Q: The target is a stress-response A/B barrel domain-containing protein from Bacteroidia: MKNAPSDVLVHHVYFWLHEPDSPDAREQMQRALEELSTIETIRYAHLGVPAATESRDVVDHSYTYSLMLFFDSKEDQDSYQIDSQHLQFVEENQHLWERVIVYDSVKW

The starting binder is a nanobody, numbered sequentially along its chain: EVQLVESGGGLVQAGGSLRLSCVASGIDIELEVMAWYRQPPGNERDWVATIYKDLTKYADSVKGRFTVSRDNAKNTLYLQMNSLEPEDTATYYCWDPYKGIWGQGTLVTVSS

Here is the predicted structure of the unmutated complex.
């Protein structure tokens, strides 16, 4: 592992939509997540849906969308939090979801 | 119950200054992303400024004239508006995006 940047921060967000089977809601959410992922402080992004893995007790397939963002530092994530594109994403789309869970992690 | 209450609006001459306040209850603004928006008469709400920790950002139309700040001890968000122009006439709102909470707004009218 290289010395700089010091730590990668993984910002992982799970969304549960009010109407997870609505094609219109899904189309809007997917376009919004794609646009959100263009924010320049994001190092990498994975935009996903529940994978078709086995339904084991420890596996939660109930969410609608997964957003996984990698930042080079906590400072880059803080900058993302106040980015106008991020605020626009929230303002325009928060009515689509009923539940959001966030897991932030760093390398151990 | 979470509440945001704006105040400090009023009538001011072009070139003048005002300071708006947003008093929060039910949340700790030190921990929040907080924003100011404005809605000109007959128009949509426009983003004005955002603050989180030491970081601030401003819309191009207000950069250099407006300053967002907060007083954590008073749980209050501020917007200092200088060099006001008639185009700044709007109802100003504070917003906590992650709680989904808007204030009721305070009207600023800038006369020429």
């Amino acid at each position: 592992m290289k010395n700089a940047p010091s730590d990668v921060l993984v910002h992982h967000v799970y969304f549960w939509l009010h109407e997870p089977d609505s094609p219109d809601a899904r189309e809007q959410m997917q376009r919004a997540l794609e646009e959100l992922s263009t924010i320049e402080t994001i190092r990498y992004a994975h935009l996903g849906v529940p994978a078709a893995t086995e339904s084991r007790d420890v596996v939660d397939h109930s969410y609608t969308y997964s957003l996984m963002l990698f930042f080079d530092s906590k400072e880059d994530q803080d900058s993302y939090q106040i980015d106008s594109q991020h605020l626009q994403f929230v303002e325009e789309n928060q009515h689509l979801w009923e539940r959001v869970i966030v897991y932030d992690s760093v390398k151990w | 119950e979470v509440q945001l209450v704006e105040s400090g609006g009023g009538l001011v001459q072009a070139g003048g200054s005002l300071r708006l306040s947003c008093v929060a209850s039910g949340i700790d603004i030190e921990l929040e992303v907080m924003a100011w928006y404005r809605q000109p008469p007959g128009n949509e709400r426009d983003w004005v400024a955002t603050i989180y920790k030491d970081l601030t950002k401003y819309a191009d139309s207000v950069k250099g004239r407006f300053t967002v700040s907060r007083d954590n001890a008073k749980n209050t968000l501020y917007l200092q508006m200088n060099s006001l122009e008639p185009e700044d006439t709007a109802t100003y709102y504070c917003w906590d995006p992650y709680k989904g909470i808007w204030g009721q707004g305070t009207l600023v009218t800038v006369s020429s």

A: All structures here, and all gains or losses in binding, are computed rather than measured.

Q: The binder's T50, in CDR2, rests against target I82 and L87. What is the predicted binding consequence of T50I?

A: None. Isoleucine touches the same two residues, and the parent sequence keeps threonine.

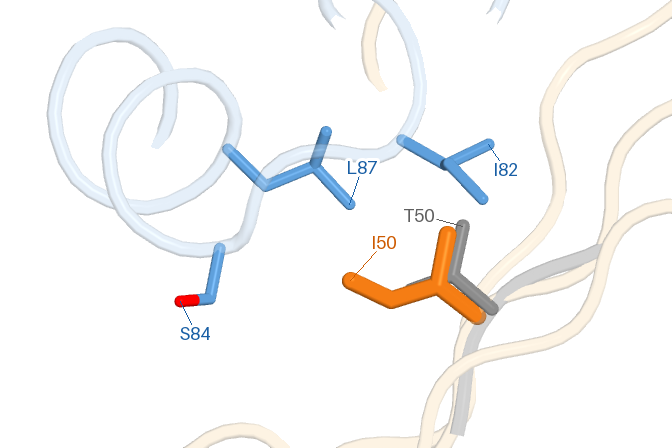
T50I beside target I82, S84 and L87, with the old side chain gray, the new one orange and target residues blue. Dashes in these pictures mark polar contacts in a single prediction; a bond that most other predictions lack is treated as absent in the text.

Q: Y52, also in CDR2, lies against target D78, Q81 and I82. How would Y52H change engagement with the target?

A: It is predicted to weaken engagement. No reliable pose emerges, so it is only an inference that the smaller ring covers this patch less well.

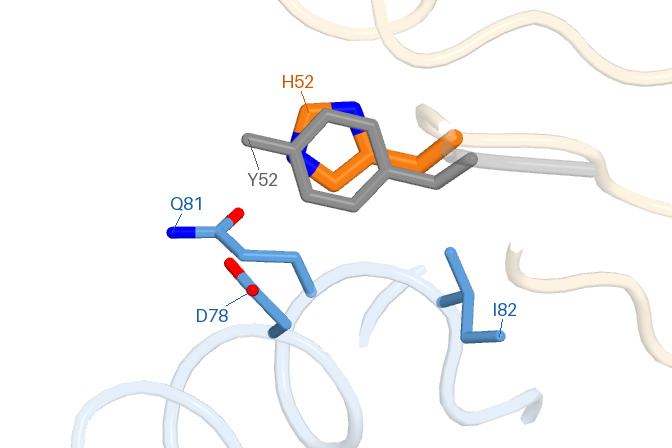
Y52H with target D78, Q81 and I82.

Q: In CDR2, I51 has no steady target contact, while K53 forms a salt bridge with target D78, near the like-charged K74. What happens with I51V and K53P together?

A: Predicted binding decreases sharply, and the pose is uncertain. Proline cannot form the salt bridge and may distort the loop, but its effect cannot be separated from that of I51V.

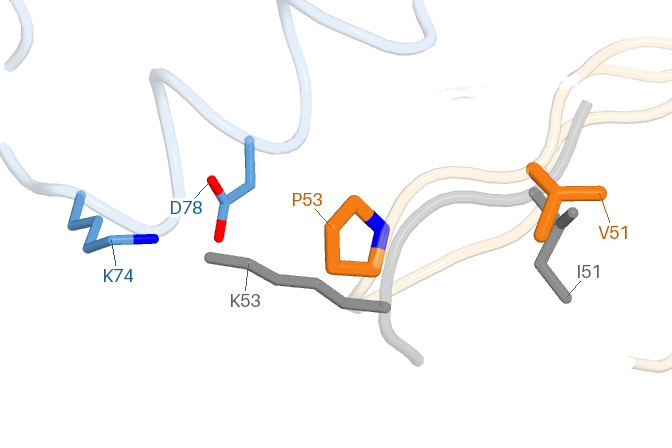
K53P and I51V laid onto the earlier design's pose, with target K74 and D78.

Q: Y98 in CDR3 touches and hydrogen-bonds to target Q81 and H86. What is the consequence of Y98W?

A: Essentially none is predicted, so tyrosine stays. Tryptophan settles against the target's H86, V90, W97 and V100, and this broader nonpolar contact may offset the lost hydrogen bonds.

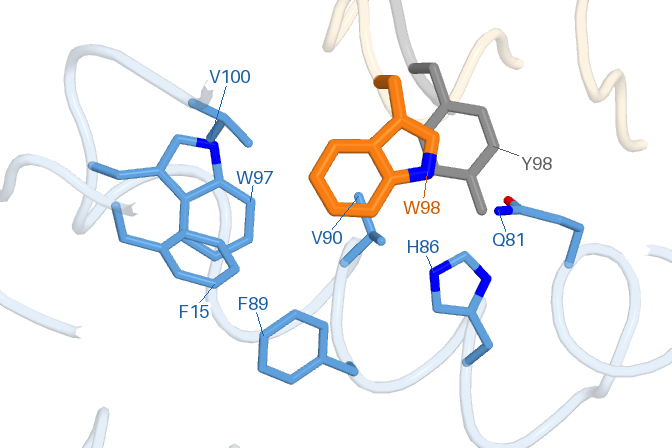
Y98W among target residues including H86, V90, W97 and V100.

Q: P97 in CDR3 touches target L87 and makes a backbone hydrogen bond to target Q94. How would P97M change engagement?

A: It strengthens predicted engagement and enters the parent sequence. Methionine reaches target H86, L87 and V90. Its long, flexible side chain probably fits this largely nonpolar helix face well enough to outweigh the binder's Y98 losing its hold on H86.

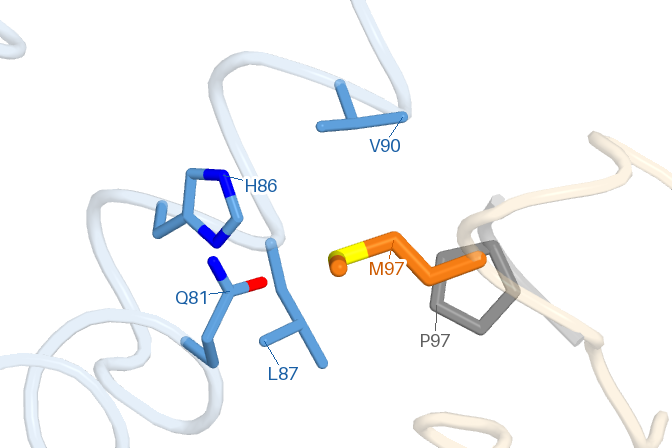
P97M with target Q81, H86, L87 and V90.

Q: The binder's Y52 now contacts target D78 and Q81. What happens if Y52M is introduced?

A: Binding is expected to decrease. Methionine touches both and adds target I82, but the binder loses K53's salt bridge and framework Y37's contact with target E91. Since histidine also falls short, the site may prefer tyrosine's larger ring.

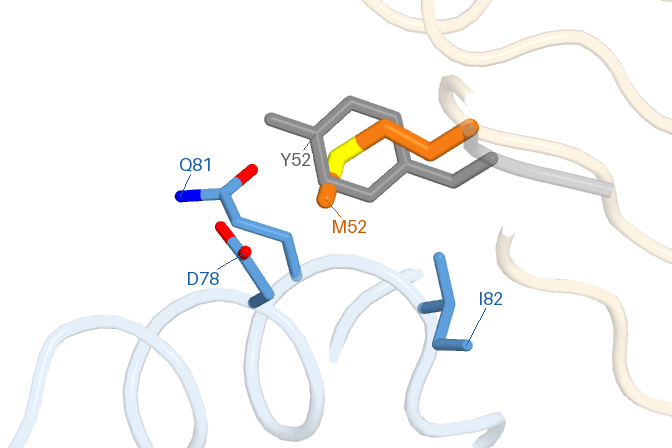
Y52M with target D78, Q81 and I82.

Q: The binder's T50 still touches target I82 and L87. What is the consequence of T50I in this parent sequence?

A: A predicted improvement, which is carried forward. Isoleucine keeps both contacts, while the framework's Y37 and W47 now meet target L87, suggesting a better hydrophobic cluster. The same mutation is neutral alongside P97, so its benefit appears to depend on M97.

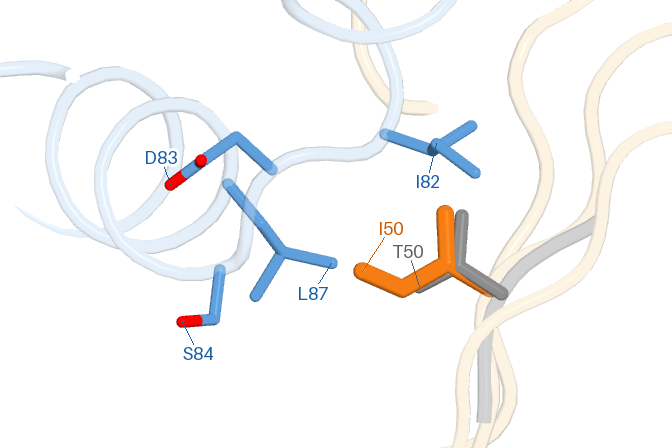
T50I with target I82, D83, S84 and L87.

Q: In CDR3, Y98 now hydrogen-bonds to target Q81 and H86, and G100 grazes target Q94. How would Y98Q with G100R change engagement?

A: The pair greatly weakens modelled engagement. R100 leans on Q94, but Q98 finds no stable partner and the binder's M97 loses its backbone hydrogen bond to Q94. Losing the ring, replacing the flexible glycine, or both could be responsible.

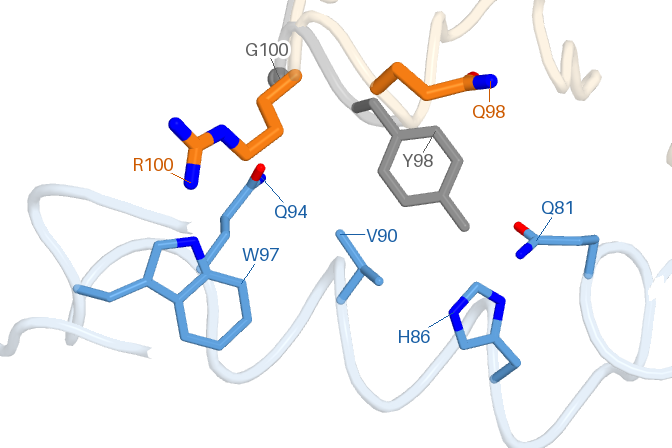
Y98Q and G100R with target Q81, H86, V90, Q94 and W97.

Q: CDR3's K99 and G100 both just brush target Q94. What happens with K99S and G100N?

A: Predicted binding falls steeply. N100 hydrogen-bonds to Q94 and the binder's K53 gains contact with target D78, yet M97's backbone bond to Q94 disappears again. Glycine may permit a loop shape that supports this bond, though neither design changes it alone.

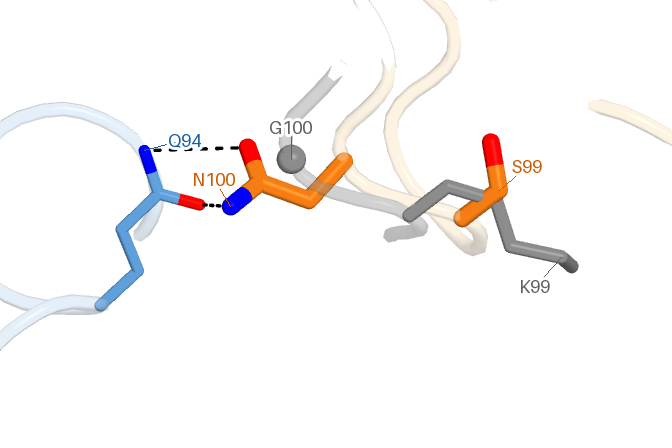
K99S and G100N with target Q94.

Q: The binder's M97 covers target H86, L87 and V90, with its backbone bonded to Q94. Briefly, what follows from M97R?

A: A large predicted decline. There is no dependable pose to inspect, but a charged group is probably costly to bury against leucine and valine.

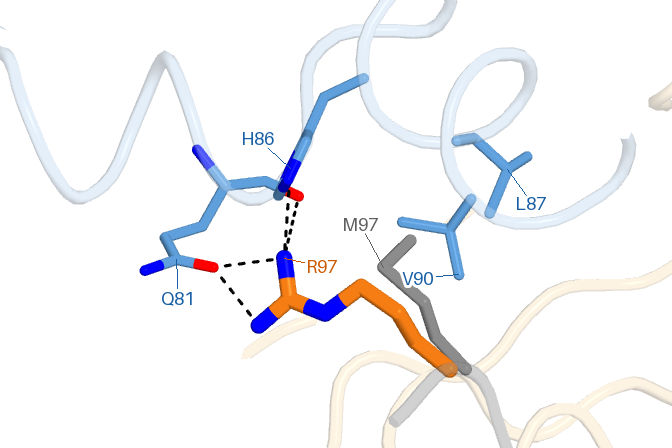
M97R with target Q81, H86, L87 and V90.

Q: I29 in CDR1 makes no lasting target contact, and K57 in CDR2 touches target I82. How would I29L with K57R change engagement?

A: They are predicted to strengthen it, and both join the parent sequence. L29 also has no steady contact, while R57 lies against target I82 and S84 and hydrogen-bonds to the I82 backbone. Elsewhere, the binder's Y37 gains a hydrogen bond to target E91, though some packing on S84 and L87 is lost. Arginine's reach and extra hydrogen-bond donors offer a plausible explanation, but neither mutation is tested alone.

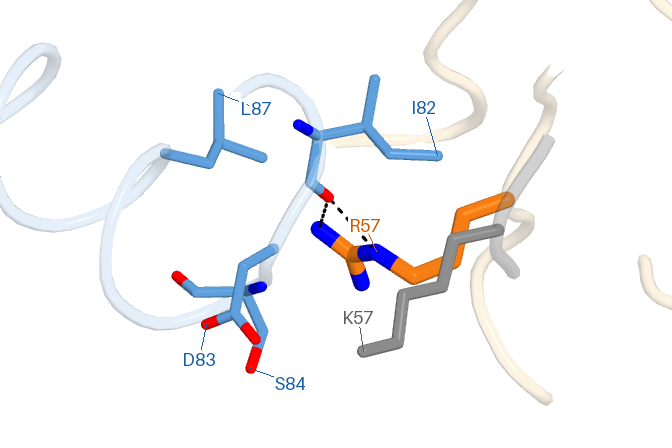
K57R with target I82, D83, S84 and L87.

Q: V33 in CDR1 skims target Q81 and I82. The binder's Y98 hydrogen-bonds to target Q81 and H86 and has a backbone bond to Q94. What is the consequence of V33I with Y98F?

A: A steep decline in predicted binding. I33 meets Q81, while F98 retains only packing against H86, and the binder's Y37 and R57 lose their hydrogen bonds too. The missing hydroxyl and the added bulk at position 33 may both contribute.

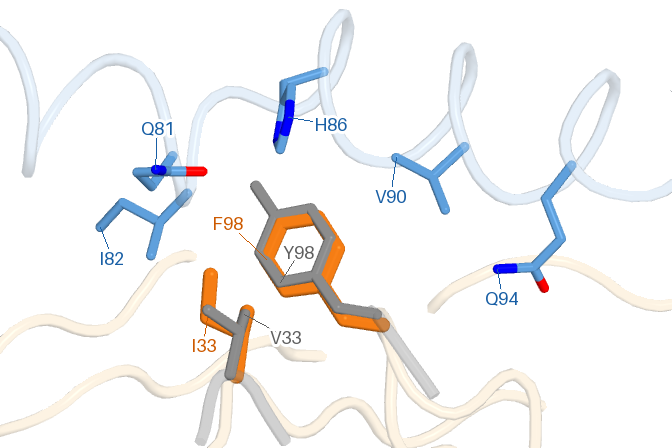
V33I and Y98F with target Q81, I82, H86, V90 and Q94.

Q: Between them, the binder's M97 and Y98 hold target Q81, H86, L87, V90 and Q94. How would M97I with Y98Q change engagement?

A: It becomes much weaker in the prediction. I97 keeps L87 and V90 but misses H86, Q98 hardly reaches Q81, and both positions lose their hydrogen bonds. The pair probably covers the target less fully, with each mutation's share unknown.

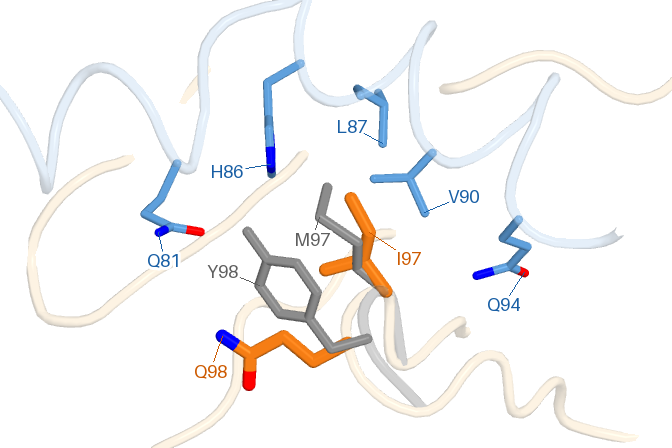
M97I and Y98Q with target Q81, H86, L87, V90 and Q94.

Q: The binder's I50 now rests only on target I82. What happens on reverting it with I50T?

A: Computed binding drops sharply. Threonine touches both I82 and L87 on the target, but the binder's W47 leaves L87, and Y37 and R57 lose their hydrogen bonds. Isoleucine seems to support the surrounding interface in this background, although it makes no difference in the starting one.

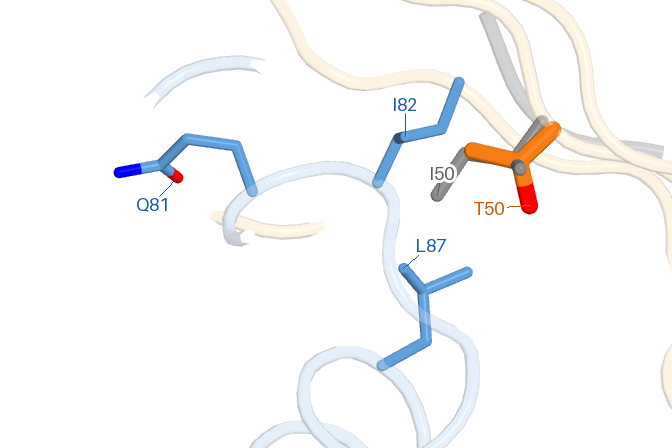
I50T with target Q81, I82 and L87.

Q: The binder's V33 makes only glancing contact with target Q81 and I82. What is predicted for V33L?

A: Decline. Leucine presses on Q81, and other binder residues gain contact with target S84 and L87, but R57 and M97 lose their hydrogen bonds. The larger side chain may nudge the binder out of register.

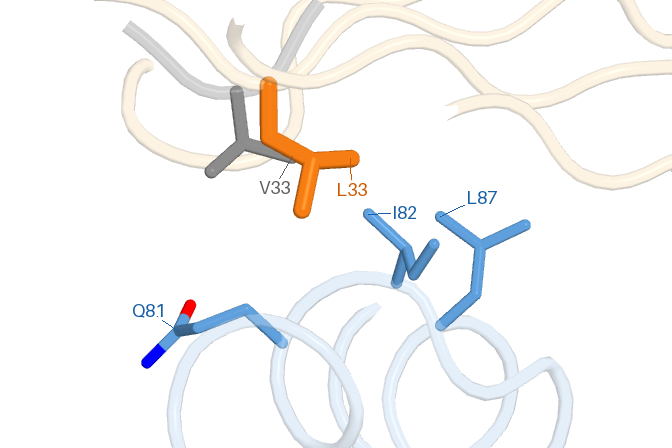
V33L with target Q81, I82 and L87.

Q: The binder's Y98 lies against target Q81 and H86 and bonds to both, as well as to Q94. How would Y98L change engagement?

A: It is expected to weaken it. Leucine only grazes those three residues. Given that tryptophan is tolerated in the starting sequence, the site probably prefers a large aromatic side chain to one that is merely hydrophobic.

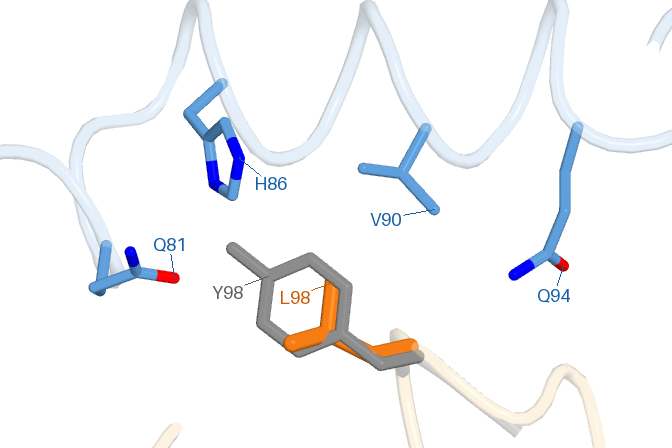
Y98L with target Q81, H86, V90 and Q94.

Q: In CDR2, I50 sits against target I82, which I51 only brushes. What happens with I50L and I51L?

A: Predicted binding decreases greatly. L50 touches target I82 and L87, L51 has no steady contact, and the binder's Y52 gains I82 while M97 loses target H86. These shifts do not readily explain so large a loss.

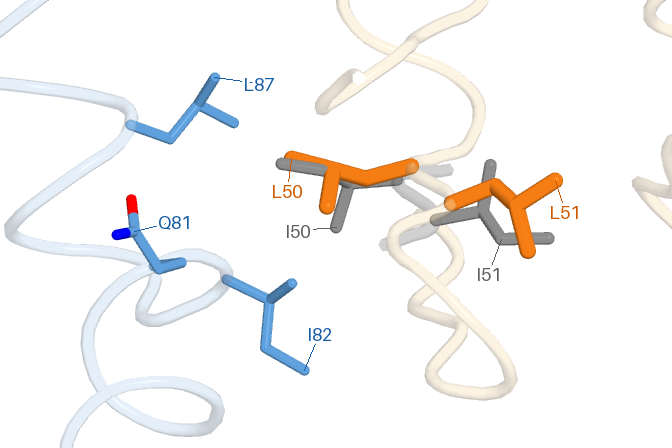
I50L and I51L with target Q81, I82 and L87.

Q: L55 in CDR2 lies against target D78 and I82. What is the consequence of L55V?

A: A large decline, as modelled. Valine touches the same residues, so the contacts do not explain it. Its shorter side chain may fit less snugly.

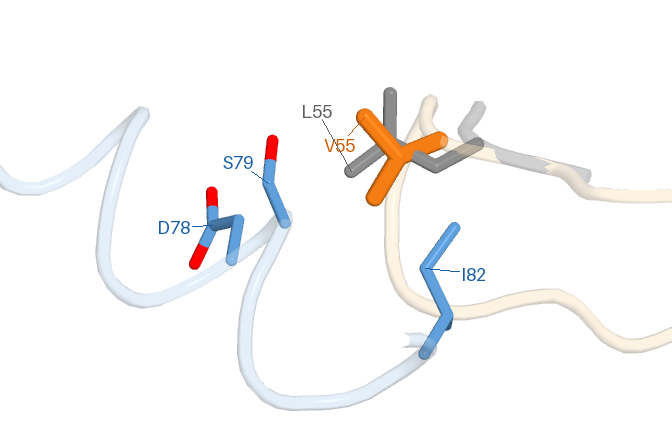
L55V with target D78, S79 and I82.

Q: W95 in CDR3 covers target L87 and V90. How would W95N change engagement?

A: It severely weakens predicted engagement. Asparagine merely skims target Q94, and the binder's M97 loses both its contact with target H86 and its backbone bond to Q94. A small polar group probably cannot replace the broad ring on this nonpolar patch.

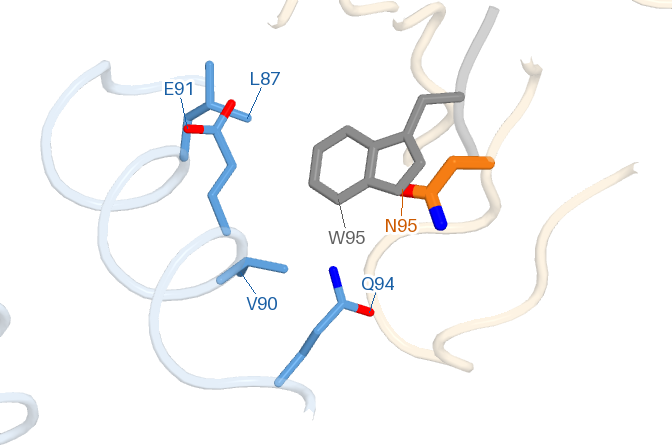
W95N with target L87, V90, E91 and Q94.

Q: Which design is best overall?

A: The one carrying I29L, T50I, K57R and P97M, which has a confidently modelled interface and is predicted to bind far better than the start: EVQLVESGGGLVQAGGSLRLSCVASGIDLELEVMAWYRQPPGNERDWVAIIYKDLTRYADSVKGRFTVSRDNAKNTLYLQMNSLEPEDTATYYCWDMYKGIWGQGTLVTVSS

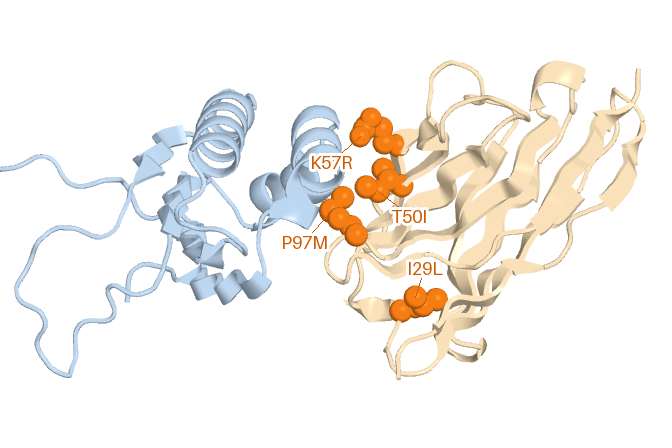
The whole final complex, with the target pale blue, the binder pale orange and side chains that differ from the start as orange spheres.

Q: What does this target want from a binder?

A: The predictions favor hydrophobic cover over the target's helical residues I82, L87 and V90. The binder supplies it with tryptophan at 95, methionine at 97, leucine at 55 and, once M97 is present, isoleucine at 50, supported by framework W47. They also favor large aromatics near target D78, Q81 and H86: tyrosine at binder position 52, and tyrosine or possibly tryptophan at 98. Around this core, the favored design links binder K53 to target D78, R57 to the I82 backbone, Y37 to E91, and the CDR3 backbone to Q94.

The predictions argue against arginine at binder position 97, a small polar residue at 95, a shorter side chain at 55, extra bulk at 33 and loss of the ring at 52 or 98. Replacing K53 or G100 also looks risky, though that evidence comes only from paired mutations. An added contact seems to be worth little if it costs the hydrogen bonds that hold the rest of the interface in place.